Engineer: This site on a UBP-type domain-containing protein sets exposed tryptophans beside an arginine and several acidic residues. A binder has to cover the greasy rings while accommodating both kinds of charge.

The target is: MTGSGCTHLDQTRDVAPSGDGCVECLEAGGRWVHLRVCMTCGHVGCCDSSPGKHATAHFRAQDHPLVQSYEPGEDWWWCYLDEAVLKVAGKPTLTYR

The starting binder is: QLNKDLKKGFKLFKKYLKSNGISLSKDEQAQNFWYFLKMIHIYSSNFDFSKLSKKEKDFFKKISKEDQEEFLKFFLKNPKLKEIFQ

Here is the predicted structure of the unmutated complex.
């Protein structure tokens, strides 16, 4: 199958992560399991194993389909629209530690 | 080429989740695929599991030995995947 590459990579920017935790969880006093950083705007949100699922909520609200894992030592990307795991050359590994 | 190999590996991994009765949300399937890839890489090279987190080790054990060995064969046939962990 051709087309396995994500066509949404042109939406990515050189982002500055919003902080060292999920924005919405920090405001509400909630907890997260894993963090994701939006590669369009830098929003840091919690993963779908977390009660708030704020990274997915951000994707649905802003139409920013690409996140990078924000967990230490991980640089894989996830595309919500293509449901694909990617490595993207030339982009920094982002982490809060 | 690397992302084509990742797509093929992820398809196999999703099959293993189903056959081993593991239910995960889509983005957590990606997270656990990464744990599984890392474990297979270590198994294929030097067996130094001391550098893995408890979560990484615990997930790997949920996948049957048969499925682990099938993925190992896939991993070894696709050498660009080794470059992820260099």

Analyst: Every structure and outcome here is computed, and none is confirmed by experiment. The binder meets the site mainly through its first two helices.

Engineer: Take alanine in place of binder Glu28, which hydrogen-bonds to target His34, forms a salt bridge with Arg36 and rests on Cys47 and Ser49. Is that an improvement?

Analyst: No, predicted binding is neither better nor worse. Alanine only grazes target Ser49, so the glutamate's polar contacts seem dispensable. The starting design remains the incumbent, the best so far.

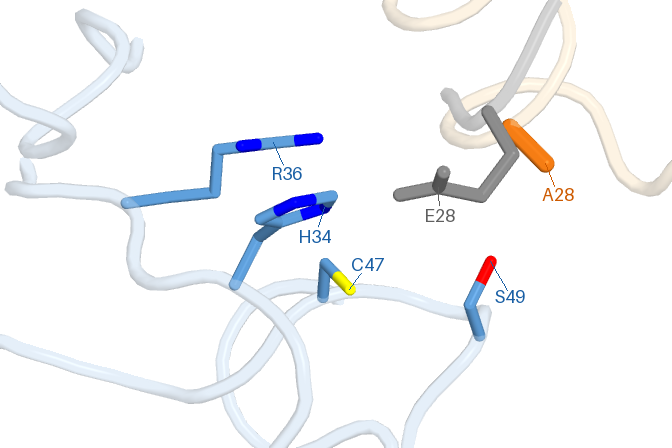
Alanine in place of Glu28 near target His34, Arg36 and Ser49, with the old side chain gray, the new one orange and target residues blue. Here and below, any dashes link polar atoms that lie close in one sampled model; only those that persist from model to model count as bonds in the text.

Engineer: Would binding be better or worse with serine in place of that same Glu28?

Analyst: Far worse, by prediction, with no reliable bound arrangement. Serine favors helices less than alanine does, which may matter, but the lost contacts don't explain the difference.

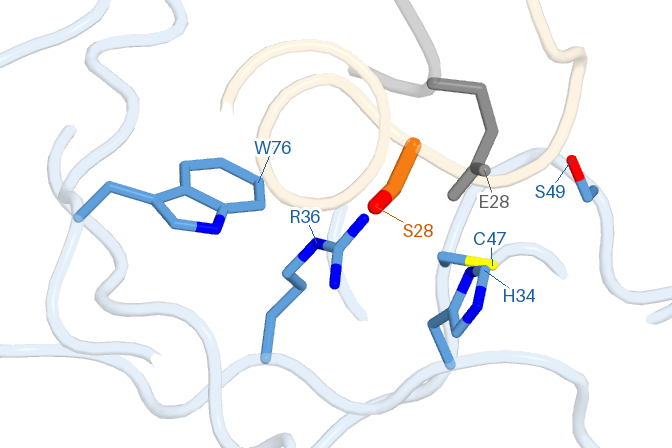
Serine in place of Glu28, overlaid on the incumbent's pose near target His34, Arg36 and Ser49.

Engineer: Binder Ala30 sits against target Trp76 and Trp78, and binder Phe33 against Val85. Are methionine in place of Ala30 and histidine in place of Phe33, together, a downgrade?

Analyst: Yes, a large predicted downgrade, without a convincing complex. Methionine may crowd the tryptophans, or polar histidine may suit valine poorly; the pair can't be separated.

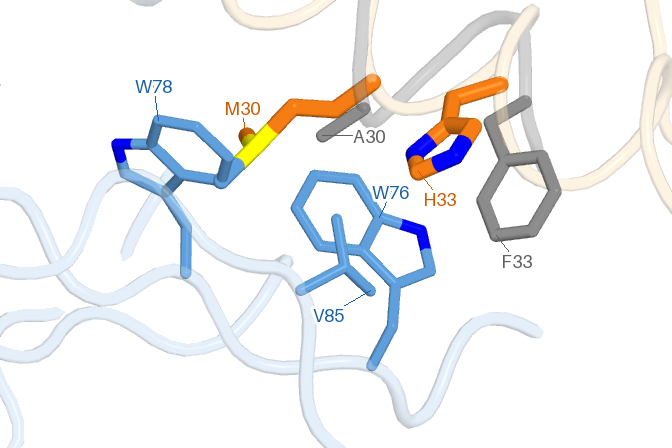
Methionine in place of Ala30 and histidine in place of Phe33, with target Trp76, Trp78 and Val85.

Engineer: Binder Leu6 touches target Leu86 and Lys87. Can asparagine in place of Leu6, aspartate in place of Glu28 and leucine in place of Phe33 out-bind the incumbent?

Analyst: No, the variant is expected to fall far short, and its placement is uncertain. Thinning two hydrophobic contacts could be responsible, but no substitution can be singled out.

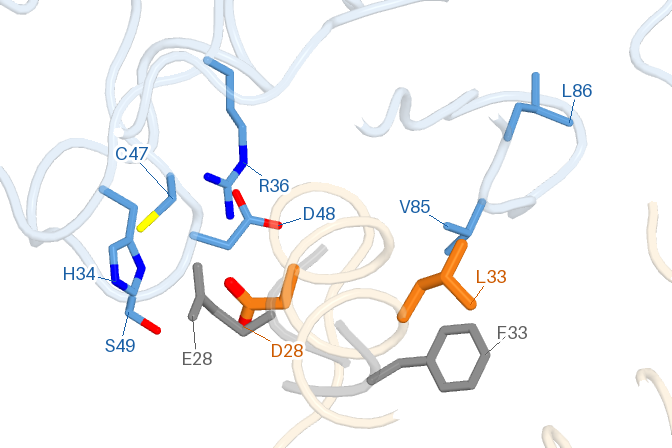
Aspartate in place of Glu28 and leucine in place of Phe33, overlaid on the incumbent's pose near target Arg36, Ser49 and Val85.

Engineer: With asparagine in place of Glu28, the Arg36 salt-bridge partner, does the binder hold more or less avidly?

Analyst: Apparently neither; modelled binding looks unchanged. Asparagine lies against target Asp48 and hydrogen-bonds to Ser49's side chain and backbone, while binder Ser25 gains a hydrogen bond to Asp48. One set of polar contacts seems to replace another.

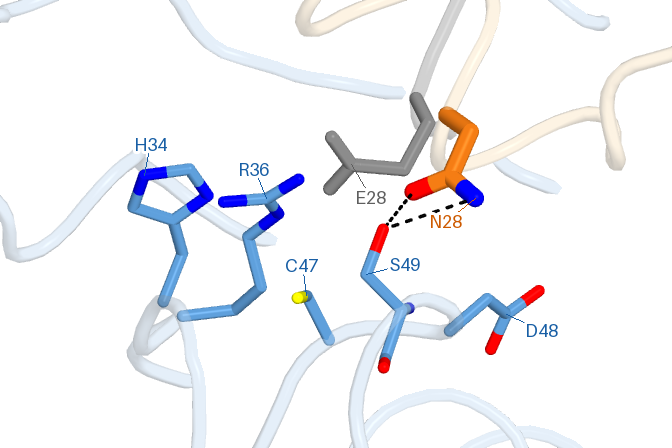
Asparagine in place of Glu28, with target Arg36, Asp48 and Ser49.

Engineer: Binder Asp27 pairs with target Arg36, touches Trp78 and hydrogen-bonds to the backbone of Asp48, despite their like charges. Do valine in place of Asp27, proline in place of Glu28 and leucine in place of Phe33 improve things?

Analyst: No, the prediction is a severe regression with no dependable pose. Both acidic partners of target Arg36 disappear and proline may disturb the helix, though the causes are entangled.

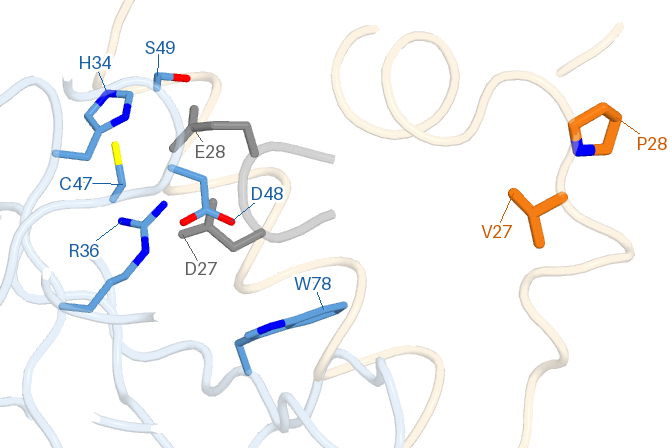
Valine in place of Asp27 and proline in place of Glu28, overlaid on the incumbent's pose near target Arg36, Asp48 and Trp78.

Engineer: In the first helix, Leu2 touches target Lys87, and Phe10 covers Trp78 and Val85. Better or worse with tyrosine in place of Leu2 and methionine in place of Phe10?

Analyst: Worse, in the prediction. Tyrosine keeps the Lys87 contact, but methionine scarcely reaches either partner. Binder Lys14 gains a salt bridge to target Glu83, while binder Glu28 loses its own to Arg36. The missing aromatic cover is a plausible, unisolated cause.

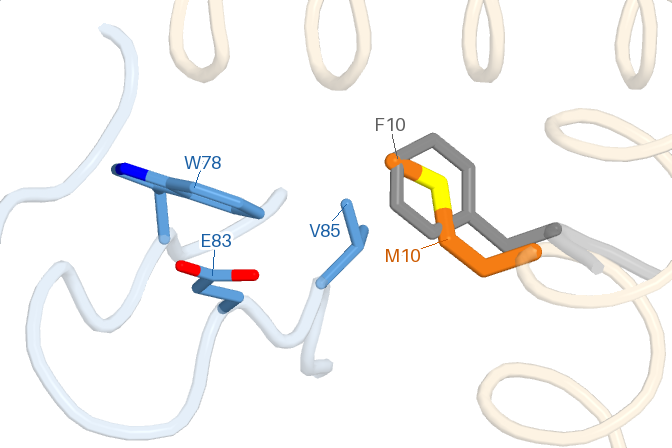
Methionine in place of Phe10, with target Trp78, Glu83 and Val85.

Engineer: Is proline in place of Ala30, against the two target tryptophans, a downgrade?

Analyst: Yes, a steep computed downgrade, with no trustworthy docking. Proline lacks the backbone hydrogen that a helix needs, and probably distorts this closely fitted turn.

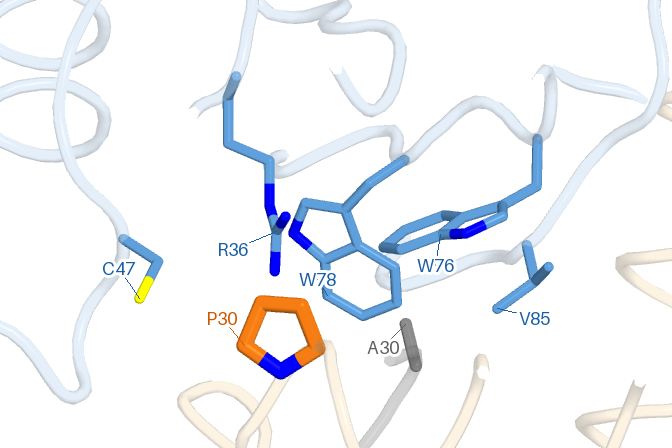
Proline in place of Ala30, overlaid on the incumbent's pose near target Trp76 and Trp78.

Engineer: Can glutamine in place of Glu28, beside target His34 and Arg36, out-bind the incumbent?

Analyst: Yes, it is predicted to, and it becomes the incumbent. Glutamine simply rests on target Asp48, binder Ser25 hydrogen-bonds to that residue, and binder Leu6 leaves Lys87. The contacts don't explain the gain: asparagine also removed the charge and brought the Ser25 bond, yet only tied.

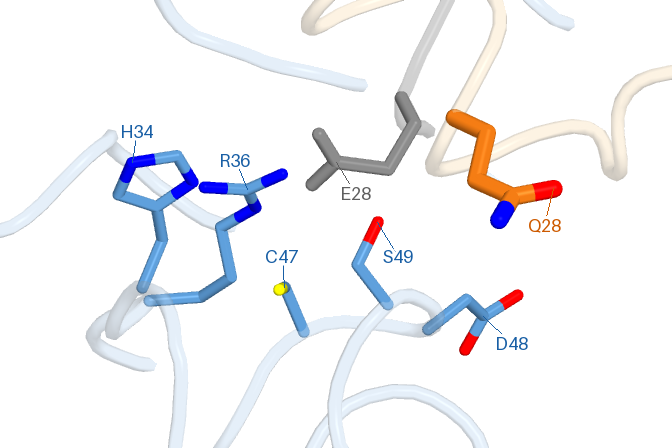
Glutamine in place of Glu28, with target His34, Arg36 and Asp48.

Engineer: Binder Lys26 touches target Trp78 and pairs with Glu83. Binder Gln31 touches His34 and Trp76 and hydrogen-bonds to Arg36. With proline in place of Lys26, glutamate in place of Gln28 and glutamate in place of Gln31, is binding more or less avid?

Analyst: More avid, the modelling suggests, and all three carry forward. Glu31 forms a salt bridge with target Arg36 and a hydrogen bond to His34, keeping Trp76. Pro26 retains only Trp78, and Glu28 stays on Asp48. The new charge pair may help, and proline suits the start of a helix, but neither is tested alone.

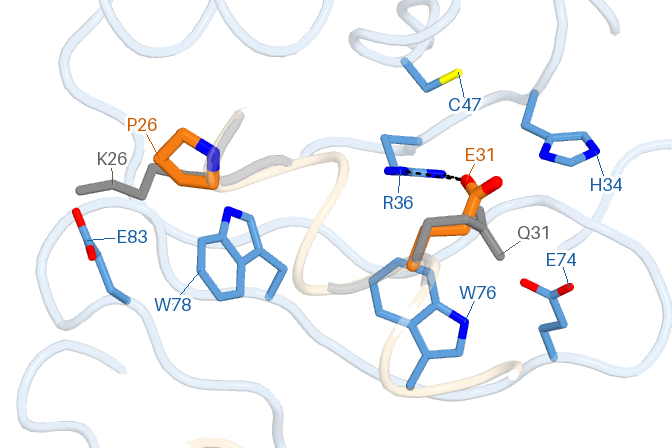
Glutamate in place of Gln31 and proline in place of Lys26, with target His34, Arg36, Trp76 and Trp78.

Engineer: Is aspartate in place of the restored Glu28, now on target Asp48, an improvement?

Analyst: No, expected binding is about the same, so glutamate stays. Aspartate keeps Asp48 and adds hydrogen bonds to target Ser49, and binder Asp27 gains one to Tyr80. Such exposed bonds may merely replace bonds to water.

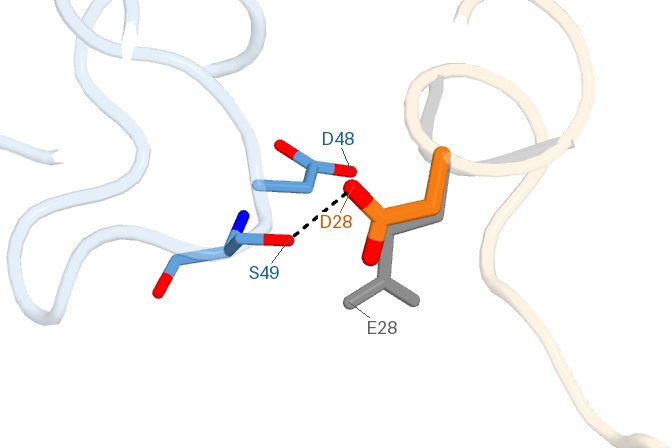
Aspartate in place of Glu28, with target Asp48 and Ser49.

Engineer: Better or worse with leucine in place of Ala30, still against target Trp76 and Trp78?

Analyst: Much worse, as modelled. Leucine touches both rings and target Val85, but binder Glu31 loses Trp76 and binder Trp34 shifts from Lys87 to Val85. The bulk probably displaces its neighbors, which would fit the methionine variant too.

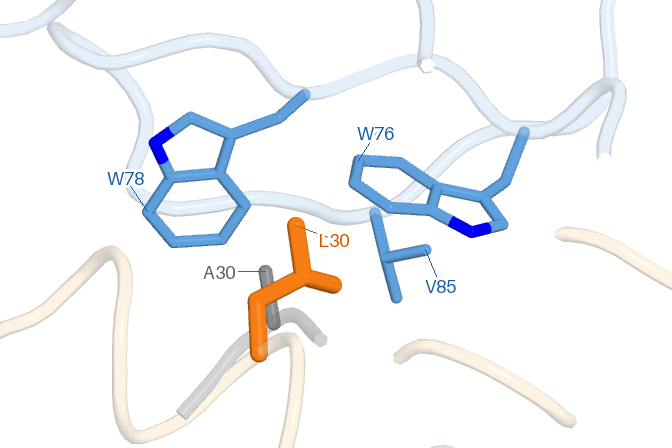
Leucine in place of Ala30, with target Trp76, Trp78 and Val85.

Engineer: Binder Asn3 touches target Leu86 and hydrogen-bonds to the Lys87 backbone. Are glutamate in place of Asn3 and alanine in place of Phe33, over Val85, a downgrade?

Analyst: Yes, a major predicted downgrade, with no settled binding mode. Glutamate cannot donate a hydrogen bond as asparagine can, and alanine offers valine little cover. Either could matter.

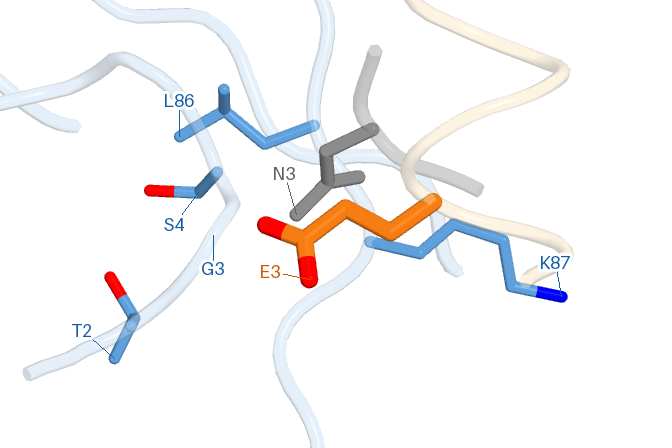
Glutamate in place of Asn3, with target Leu86 and Lys87.

Engineer: Binder Trp34 lies on target Trp76 and Lys87, and Asp27 still pairs with Arg36. Can alanine in place of Asp27 with lysine in place of Trp34 out-bind the incumbent?

Analyst: No, it is computed to fall far short, and no credible complex emerges. It sacrifices a salt bridge and an aromatic contact together, and may put a positive charge near target Lys87.

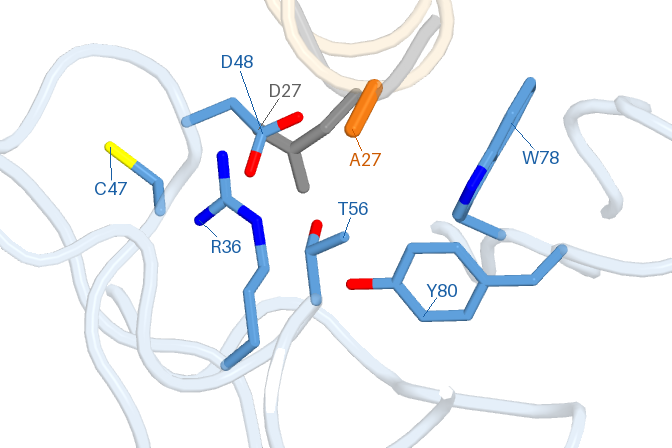
Alanine in place of Asp27, with target Arg36, Cys47 and Asp48.

Engineer: With alanine in place of Leu6, which now touches only target Leu86, is binding more or less avid?

Analyst: Less avid, by prediction. Alanine just brushes target Val85, and binder Trp34 trades Lys87 for Glu74. This position seems to need a larger nonpolar side chain to reach the target's strand.

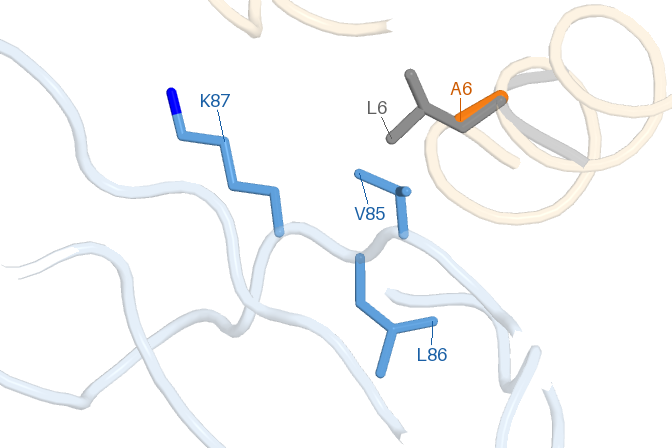
Alanine in place of Leu6, with target Val85, Leu86 and Lys87.

Engineer: Binder Gln1 has no lasting target contact, while Trp34 lies on Trp76 and Lys87. Are serine in place of Gln1 and tyrosine in place of Trp34 an improvement?

Analyst: Yes, a predicted improvement, and both are kept. Serine also stays clear, while tyrosine rests on target Glu74 and Trp76. Binder Tyr35 gains contact with Glu74 but loses its hydrogen bond to His34. In the binder's fifth helix, Ile84 reaches target Trp76 and Glu83 makes a backbone hydrogen bond with target Lys87. The smaller ring may let that helix approach, though serine's share is unknown.

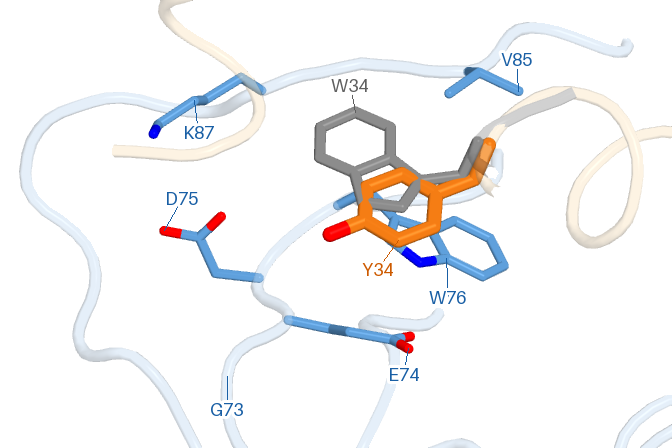
Tyrosine in place of Trp34, with target Glu74, Trp76 and Lys87.

Engineer: Which design comes out best overall?

Analyst: That last variant, predicted to bind far better than the start, with a confidently modelled interface. It carries Ser1, Pro26, Glu31 and Tyr34.

Its sequence is: SLNKDLKKGFKLFKKYLKSNGISLSPDEQAENFYYFLKMIHIYSSNFDFSKLSKKEKDFFKKISKEDQEEFLKFFLKNPKLKEIFQ

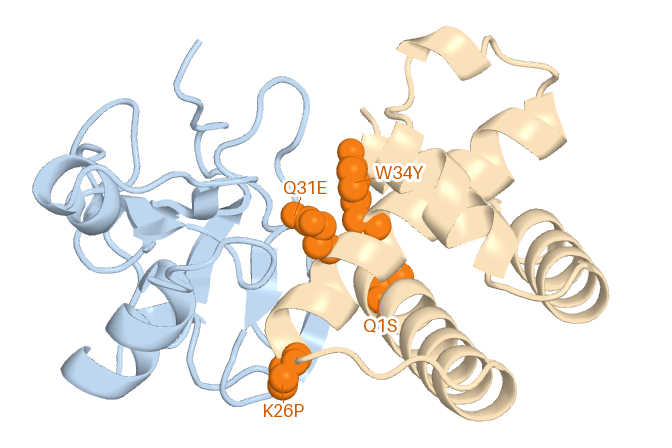
The final complex, with the target pale blue, the binder pale orange and side chains that differ from the start as orange spheres.

Engineer: So what does this target want from a binder?

Analyst: The predictions favor a small alanine at binder position 30 against target Trp76 and Trp78, with no bulk or proline there. They favor nonpolar cover from Leu6, Phe10 and Phe33 over target Leu86, Trp78 and Val85, and an aromatic residue at 34 on Trp76, tyrosine in the best design. Acidic Asp27 and Glu31 meet target Arg36, Asn3 bonds to the Lys87 backbone, and proline fits at 26. Of these, only positions 6 and 30 are varied alone, so the rest is less certain.

Binder position 28 accepts several side chains, though serine fares badly. The predictions discourage shrinking the hydrophobic contacts or removing the acid at 27, and extra surface hydrogen bonds alone promise little.